# Reshaping a nanobody's interface with a Flavobacteriaceae amidase

The starting design is a 120-residue nanobody modelled against an N-acetylmuramoyl-L-alanine amidase domain-containing protein from Flavobacteriaceae, on a site made mostly of loops. Every structure here, and every verdict on whether binding rises, falls or holds, is computed rather than measured.

Target sequence: MKEIDYLIIHSTDTSEAKDFGKDVIIKKHTQTKRNNGLGFNRPGFDYLIPFDGSLQVIINEDNPTQTDVWGISKGVESLTGIAKNIAYVGGRTLKEAWDKDTRTDAQKQALETIVKFYVLRFPNIVIMGFNEVPTKIAEDSPAFSVSDWLVSIGIPKKNIYKKPQEKV

Starting nanobody: EVQLVESGGGVVQPGGSLRLSCAASGFEIFIHTMYWYRQAAGIERELIAAIFRLGDTNYVDSVKGRFTISRDNSENTMYLQMNSLRAEDTGLYYCATSSRSSGSYSFSYWGQGTLVTVSS

The predicted pose of the binder on its target:
Amino acid sequence: MKEIDYLIIHSTDTSEAKDFGKDVIIKKHTQTKRNNGLGFNRPGFDYLIPFDGSLQVIINEDNPTQTDVWGISKGVESLTGIAKNIAYVGGRTLKEAWDKDTRTDAQKQALETIVKFYVLRFPNIVIMGFNEVPTKIAEDSPAFSVSDWLVSIGIPKKNIYKKPQEKV
Amino acid sequence: EVQLVESGGGVVQPGGSLRLSCAASGFEIFIHTMYWYRQAAGIERELIAAIFRLGDTNYVDSVKGRFTISRDNSENTMYLQMNSLRAEDTGLYYCATSSRSSGSYSFSYWGQGTLVTVSS
């Protein structure tokens, strides 16, 4: 089994008032573009964490996650390898409709547990937020500073993504 | 190269309807949050609607119930259906998405805008 090189943290980029489970993600990510889905050949998240902090497995470890589902390996020279993508449900305010760190206490604990598990299992793993991935279009998800959060929970600096300075 | 091109603006009477389009190239709109802004003369651009990655939408109160944001992922195009138009809806309408820039996230990708004039 290949090393896991990245753990990428997302929100679902959805209202703090709307909880849901993995079947919504599977449907929306894999429905055709004609049916207003994203048209992915597999769901873009490996794990989903609803408001109660439960871990829902979408793609288990027997099925390696391709890094290019989100276009991470395209258009910007930086990230190659195998990634796992984990999402908490939320990331938007109801009233303002804009990004917000809406993690419940249970979601925070679940994310911390999974991150620490992956660091133990894959000592060279790099943990990052989707909003830190070098893509053409900036993303709001996961609506908080993952690097600051990782420091606060004691993750070693070597496992925290260091954003390169942009060059002209 | 990321490009956004708005179209569909025009002159319409109060109570009328228009449908604006935002054709995107250089990226896939369906994996990003996309926005409509408008700008009346002498005012800063104001956000009016957003469509999120999973297809959820949101609107500012002044357009809620009258405007509908949508997209066609297969045509890489976003739309704004504007019904029951009012004089205060007059302005230049932009679609937008974010670009990655050093030290901040900002709306750096804008179209050129399409003009909507609501007058009797």
């Amino acid at each position: 089994m290949k090393e896991i090189d990245y753990l990428i943290i997302h929100s679902t980029d959805t209202s703090e008032a709307k909880d849901f489970g993995k079947d919504v993600i599977i449907k929306k990510h894999t429905q055709t573009k004609r049916n207003n889905g994203l048209g992915f050949n597999r769901p873009g998240f490996d794990y989903l964490i609803p408001f109660d902090g439960s871990l829902q497995v979408i793609i288990n470890e027997d099925n390696p996650t391709q890094t290019d589902v989100w276009g991470i390996s395209k258009g910007v020279e930086s990230l190659t390898g195998i990634a796992k993508n984990i999402a908490y449900v939320g990331g938007r305010t109801l009233k303002e409709a804009w990004d917000k760190d809406t993690r419940t206490d249970a979601q925070k604990q679940a994310l911390e547990t999974i991150v620490k598990f992956y660091v133990l299992r894959f000592p060279n793993i790099v943990i990052m937020g989707f909003n830190e991935v070098p893509t053409k279009i900036a993303e709001d998800s996961p609506a908080f500073s993952v690097s600051d959060w990782l420091v606060s929970i004691g993750i070693p600096k070597k496992n925290i993504y260091k954003k390169p300075q942009e060059k002209v | 190269e990321v490009q956004l091109v708005e179209s569909g603006g025009g002159v319409v009477q109060p109570g009328g309807s228009l449908r604006l389009s935002c054709a995107a190239s250089g990226f896939e709109i369906f994996i990003h949050t996309m926005y409509w802004y408008r700008q009346a003369a002498g005012i800063e651009r104001e956000l009016i609607a957003a469509i999120f990655r999973l297809g959820d939408t949101n609107y500012v109160d002044s357009v809620k119930g009258r405007f509908t944001i949508s997209r066609d992922n297969s045509e890489n195009t976003m739309y704004l259906q504007m019904n029951s138009l009012r004089a205060e809806d007059t302005g230049l309408y932009y679609c937008a998405t974010s670009s990655r820039s050093s030290g901040s996230y900002s709306f750096s990708y804008w179209g050129q805008g399409t003009l909507v004039t609501v007058s009797s």

Residues are numbered sequentially along each chain, without an antibody numbering scheme. In the binder's CDR1, F30 lies against target K33, L38 and F40, while T33 hydrogen-bonds to target D13 and R92. In CDR2, F52 rests on target R92 and A97, L54 meets target T14 and K28, and D56 forms a salt bridge with target K18. Binder V2, F27, H32 and Y109 gather around target I137.

## CDR2 and CDR1 around target R92 and K33

The first candidate changes F to L at position 52 in CDR2, and computed binding goes up. The phenylalanine touched target R92 and A97, whereas the leucine sits against R92 and T14. A smaller, branched hydrophobic side chain may fit better between these target loops. The mutation is carried forward.

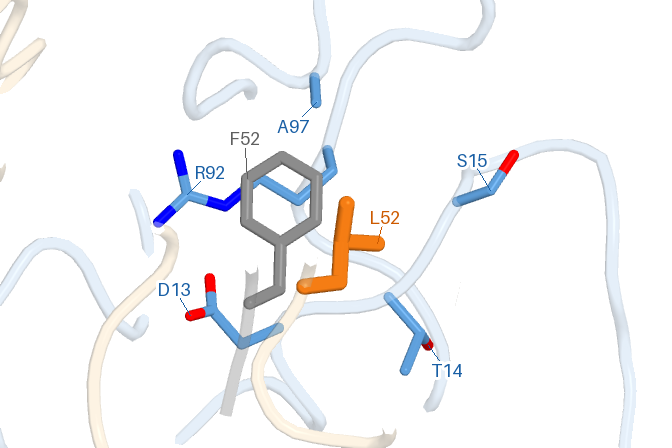
F to L at position 52 near target T14, R92 and A97, with the old side chain gray, the new one orange and target residues blue. Dashes in these pictures mark polar contacts in a single prediction; a bond that most other predictions lack is treated as absent in the text.

The next candidate combines F to R at position 30, I to F at position 31 and S to R at position 99. Computed binding rises, making this the best design so far. Binder R30 keeps the contacts with target K33 and L38 and adds a hydrogen bond to the L38 backbone, although it puts a positive charge near that lysine. Where I31 only grazed target W70 and E139, F31 lies against target F40 and W70. R99 reaches target I137, while the serine had no stable partner. Binder E28 loses its salt bridge to target K33. The aromatic packing and backbone bond are both plausible gains, but no single mutation can be credited.

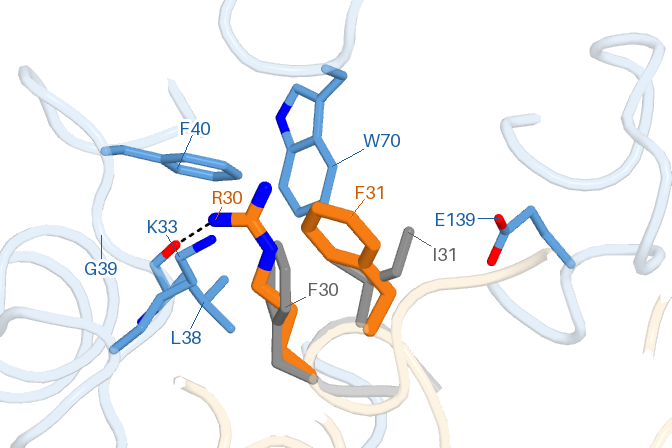
F to R at position 30 and I to F at position 31, with target K33, L38, F40 and W70.

With L to K at position 52, computed binding drops sharply. The leucine by now contacts target T14, R92 and A97, but the lysine variant cannot be placed reliably on the target. A likely difficulty is the positive charge introduced beside target R92. Leucine stays.

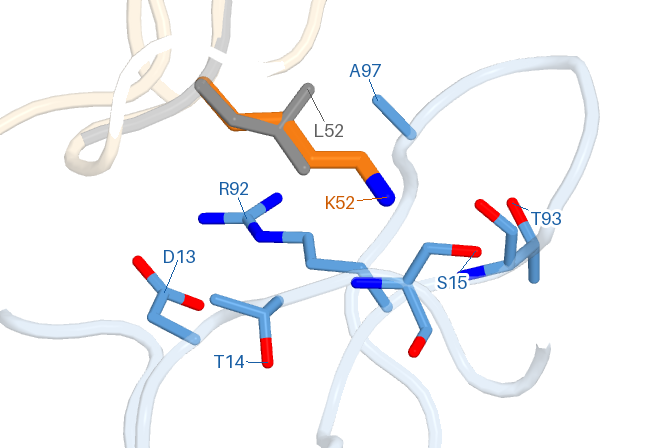
L to K at position 52, overlaid on the earlier design's pose near target T14, R92 and A97.

Changing R to Y at position 30, R to Q at position 99 and S to G at position 102 lowers computed binding. Binder Y30 still touches target K33 and L38, but hydrogen-bonds to K33 in place of the L38 backbone. Q99 leaves target I137 and only brushes A138 and D140, and position 102 has no lasting contact either way. Removing the like-charge pair is thus not enough to improve this combination, which is set aside.

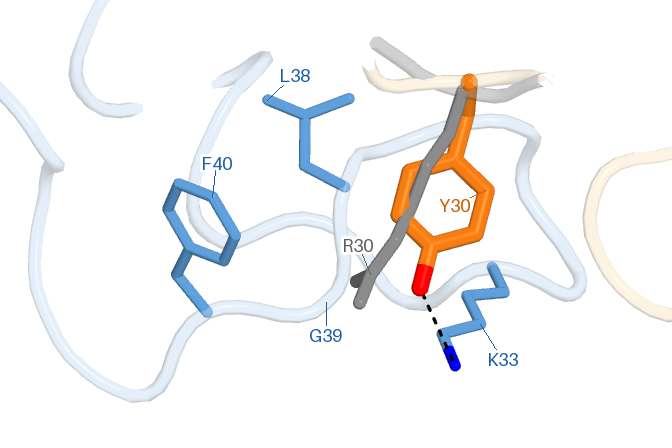
R to Y at position 30, beside target K33, L38 and F40.

Computed binding also goes down with T to I at position 33. The threonine hydrogen-bonds to target R92, while isoleucine, lacking a hydroxyl, can only lean against it. New polar contacts appear elsewhere, but binder F31, L52 and R53 lose their packing against target W70, R92 and L38, respectively. A small polar residue seems to suit this spot, and T33 is retained.

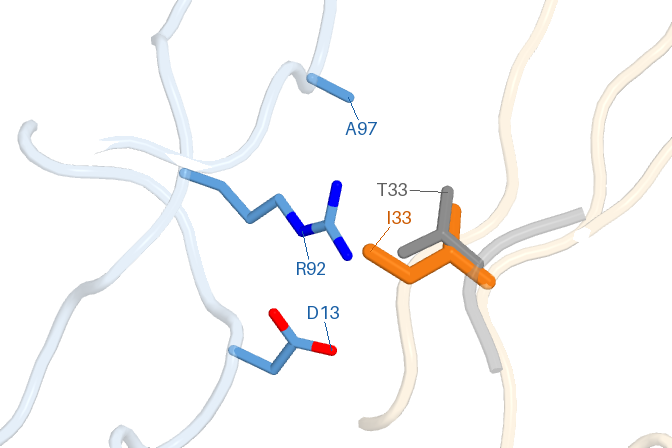
T to I at position 33, with target D13, R92 and A97.

## CDR1 along target I137 and W70

A candidate carrying F to M at position 27, R to V at position 30 and R to T at position 99 shows lower computed binding. Binder M27 contacts target I137, as the phenylalanine did. The short V30 keeps target K33 but loses both the packing and the backbone bond with L38, and T99 finds no steady partner. Binder F31 also trades target W70 for L38. Any of these shifts could contribute, and none of the mutations is kept.

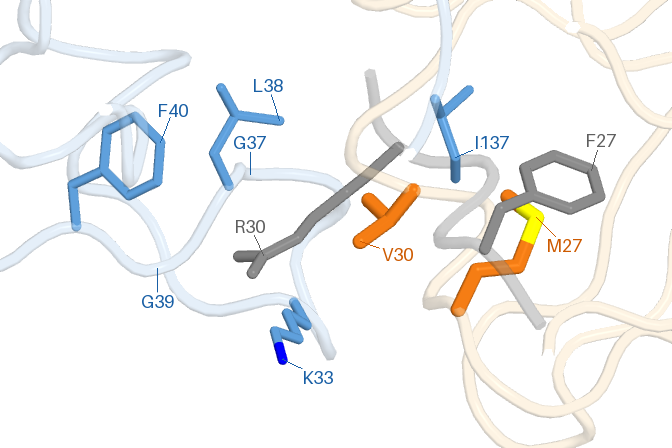
R to V at position 30 and F to M at position 27, with target K33, L38 and I137.

Mutating H to Y at position 32 raises computed binding. In the best design so far, the histidine rests only on target I137. Tyrosine preserves that contact, extends along target E139 and hydrogen-bonds to it, while binder Y35 gains a contact with target W98. A longer aromatic side chain with a polar tip appears well matched to a hydrophobic residue beside an acidic one. This candidate becomes the best design so far.

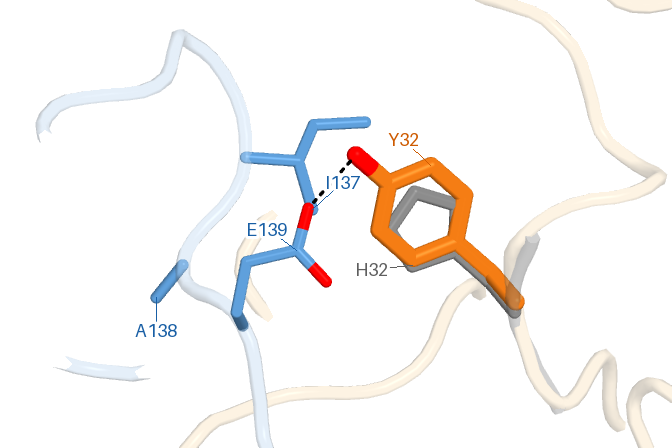
H to Y at position 32, beside target I137, A138 and E139.

Together, F to R at position 31, T to M at position 33 and S to N at position 102 send computed binding far down. No dependable pose emerges, so only the old contacts offer clues. The candidate removes the ring that lay on target F40 and W70 and the hydroxyl that bonded to target R92, while binder S102 had no stable contact to lose. The effects cannot be separated, and the set is discarded.

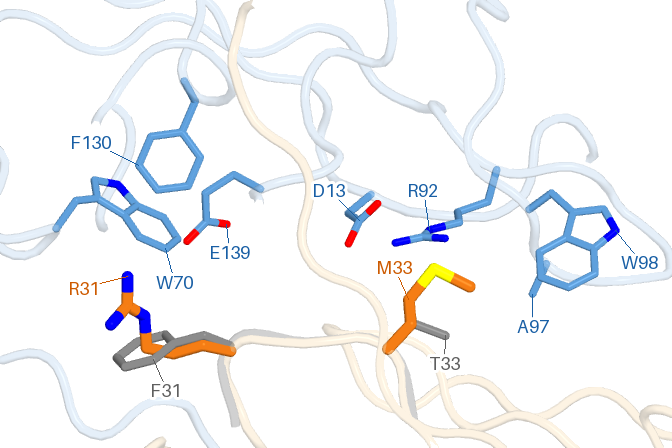
F to R at position 31 and T to M at position 33, overlaid on the earlier pose near target D13, W70 and R92.

On its own, F to N at position 31 causes a steep fall in computed binding and leaves the binder's placement uncertain. Asparagine is small and polar, probably a poor substitute for a ring against the aromatic target residues F40 and W70. This single mutation shows that the prediction is sensitive to position 31 itself. F31 remains.

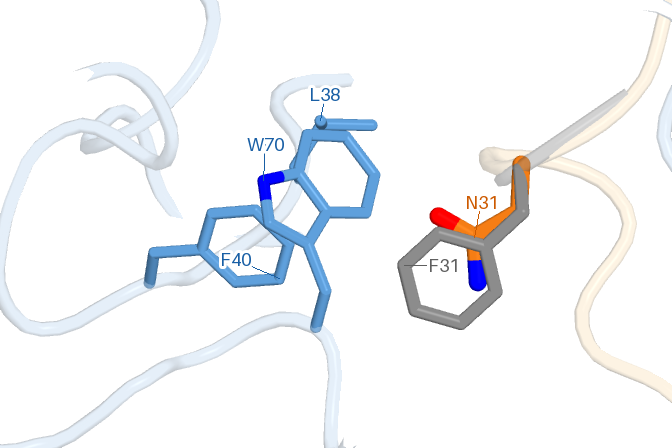
F to N at position 31, overlaid on the earlier pose with target L38, F40 and W70.

## The loops facing target R92, W98 and D140

After R to K at position 99, computed binding is essentially unchanged. In the best design so far, this CDR3 arginine now only skims target D99, A138 and D140, and lysine makes no persistent contact. Binder Y35 loses its contact with target W98 at little apparent cost. Swapping one positive side chain for another seems to matter little at such a loosely engaged position, and R99 stays.

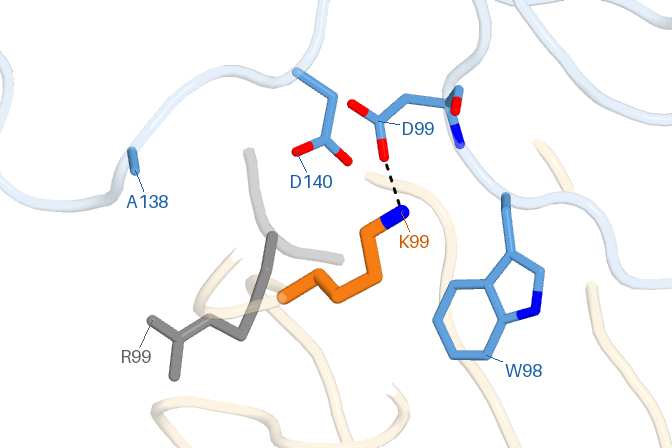
R to K at position 99, near target D99, A138 and D140.

The mutation T to Y at position 33 brings computed binding down a long way. Like threonine, tyrosine hydrogen-bonds to target R92, and it also presses against R92 and D13 and bonds to the D13 backbone. However, binder Y35 loses its hydrogen bonds to target R92 and the A97 backbone, and binder V2 leaves target I137. The bulky ring may win its contacts at the expense of others, so a richer local network need not mean a better interface. T33 is kept.

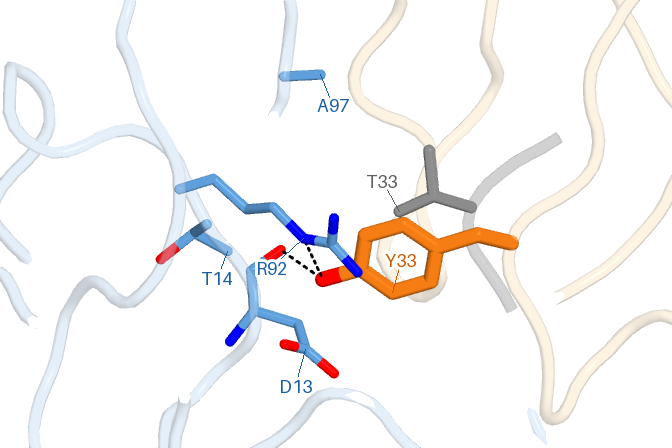
T to Y at position 33, among target D13, T14, R92 and A97.

Combining R to K at position 30, Y to L at position 35 and L to Q at position 54 greatly reduces computed binding, with no trustworthy pose to inspect. Beforehand, binder R30 bonded to the target L38 backbone, Y35 engaged target R92, A97 and W98, and L54 lay on target T14 and K28. Leucine cannot reproduce the tyrosine's side-chain hydrogen bonds, but the other mutations may matter as much. All are dropped.

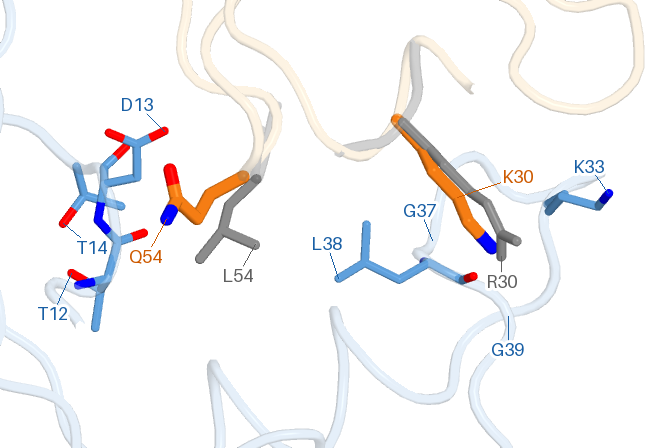
R to K at position 30 and L to Q at position 54, overlaid on the earlier pose near target T14, K33 and L38.

Computed binding holds about level with S to H at position 98. The serine's hydrogen bond to target D140 gives way to glancing contacts with D140 and target W98, and binder Y35 comes off W98. That hydrogen bond apparently contributes little, or its loss is offset. The best design so far keeps S98.

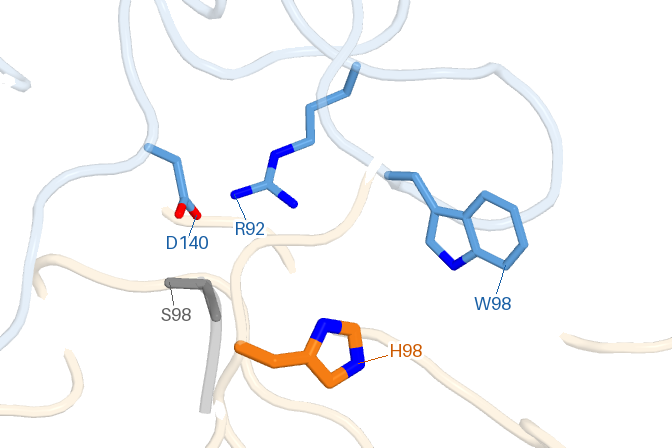
S to H at position 98, with target R92, W98 and D140.

For L to Y at position 52, computed binding falls heavily. Leucine spans target T14, R92 and A97, whereas tyrosine retains only R92. Binder T33 gains a hydrogen bond to target D13, and binder Y35 loses target W98. Taken with the phenylalanine and lysine results, this suggests a site for a medium-sized, uncharged aliphatic side chain. L52 remains.

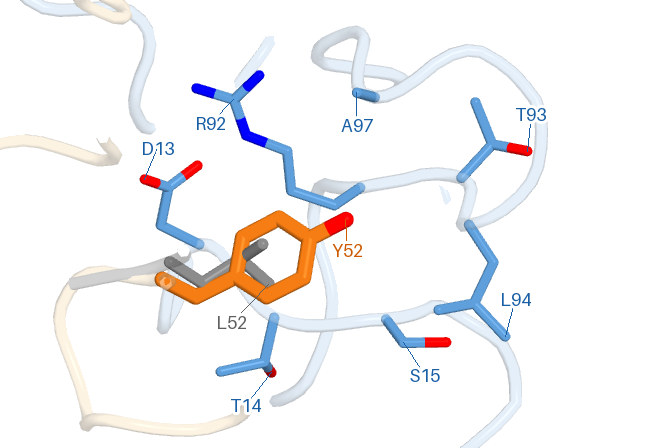
L to Y at position 52, near target T14, R92 and A97.

Another candidate joins F to V at position 27, A to M at position 50 and R to H at position 99, and computed binding declines. Binder V27 still meets target I137, and H99 is as loosely engaged as the arginine. M50 rests against target E96 and A97, where alanine scarcely reached A97, but binder Y35 loses its hydrogen bond to target R92. That loss or the smaller side chain at position 27 could be responsible. The combination is not adopted.

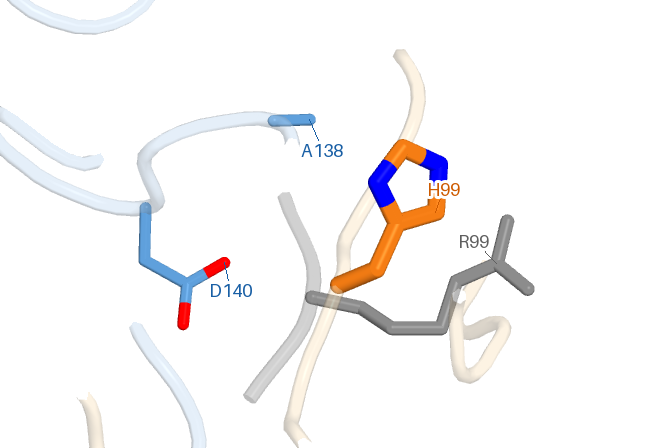
R to H at position 99, beside target A138 and D140.

Changing F to Q at position 107 leaves computed binding much as it was. The ring's contact with target W98 is replaced by a backbone-to-backbone hydrogen bond with target A138. Among other shifts, binder T33 gains a hydrogen bond to target D13 while binder R53 loses its salt bridge to the same residue. Gains and losses may roughly cancel, and F107 stays.

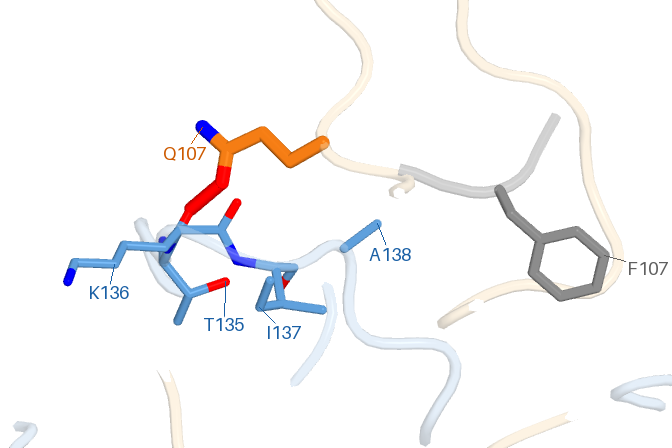
F to Q at position 107, with the old binder overlaid on the new pose near target K136, I137 and A138.

## CDR2 against target T14 and K28

With L to W at position 54, computed binding goes down steeply. Tryptophan keeps the leucine's partners, target T14 and K28, adds T12, F20, I25 and H29, and hydrogen-bonds to the T12 backbone. Elsewhere, despite some new contacts, binder F31 loses target W70, and binder Y35 loses target A97 and W98. Accommodating the large ring may shift the binder away from a better overall fit. Leucine is retained.

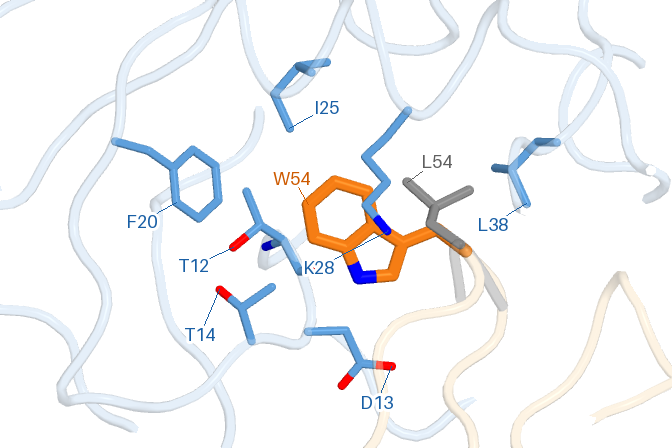
L to W at position 54, with the old binder overlaid on the new pose near target T12, T14, F20, I25 and K28.

The candidate with L to N at position 54 also suffers a large drop in computed binding and is not kept. Its pose is too uncertain to read contacts from. Asparagine is close to leucine in size but polar, so the nonpolar packing against target T14 and K28 probably matters.

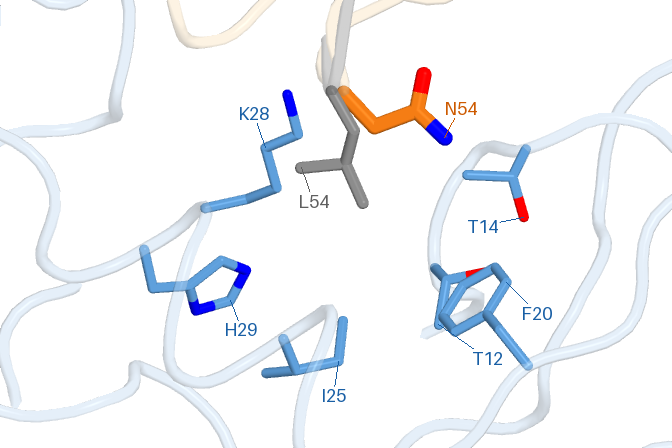
L to N at position 54, overlaid on the earlier pose near target T14, I25 and K28.

## The whole interface

The best design overall is the candidate that introduces H to Y at position 32. It also carries F to L at position 52, F to R at position 30, I to F at position 31 and S to R at position 99. Its computed binding is far above that of the start, and its interface is predicted with confidence.

Final nanobody: EVQLVESGGGVVQPGGSLRLSCAASGFEIRFYTMYWYRQAAGIERELIAAILRLGDTNYVDSVKGRFTISRDNSENTMYLQMNSLRAEDTGLYYCATSRRSSGSYSFSYWGQGTLVTVSS

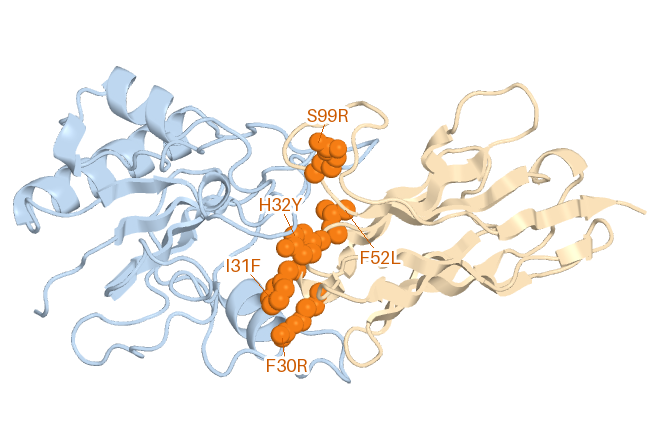
The final complex, with the target pale blue, the binder pale orange and side chains that differ from the start as orange spheres.

Against this target, the predictions favor an interface carried by CDR1 and CDR2. In CDR1, they favor phenylalanine at position 31 against target F40 and W70, tyrosine at 32 across target I137 and E139, and a small hydroxyl-bearing threonine at 33 beside target R92. Arginine at 30, bonding to the target L38 backbone, and tyrosine at 35, bonding to target R92 and A97, also look useful, although neither is varied alone. In CDR2, they favor medium-sized hydrophobic leucines at 52 and 54, both touching target T14. CDR3 positions 98, 99 and 107 each tolerate the single substitution tried, without a clear gain.

The predictions disfavor lysine or an aromatic ring at 52, asparagine at 31 or 54, and isoleucine at 33. They also argue against oversized side chains at 33 and 54, where extra local contacts come with lost contacts elsewhere and much lower computed binding.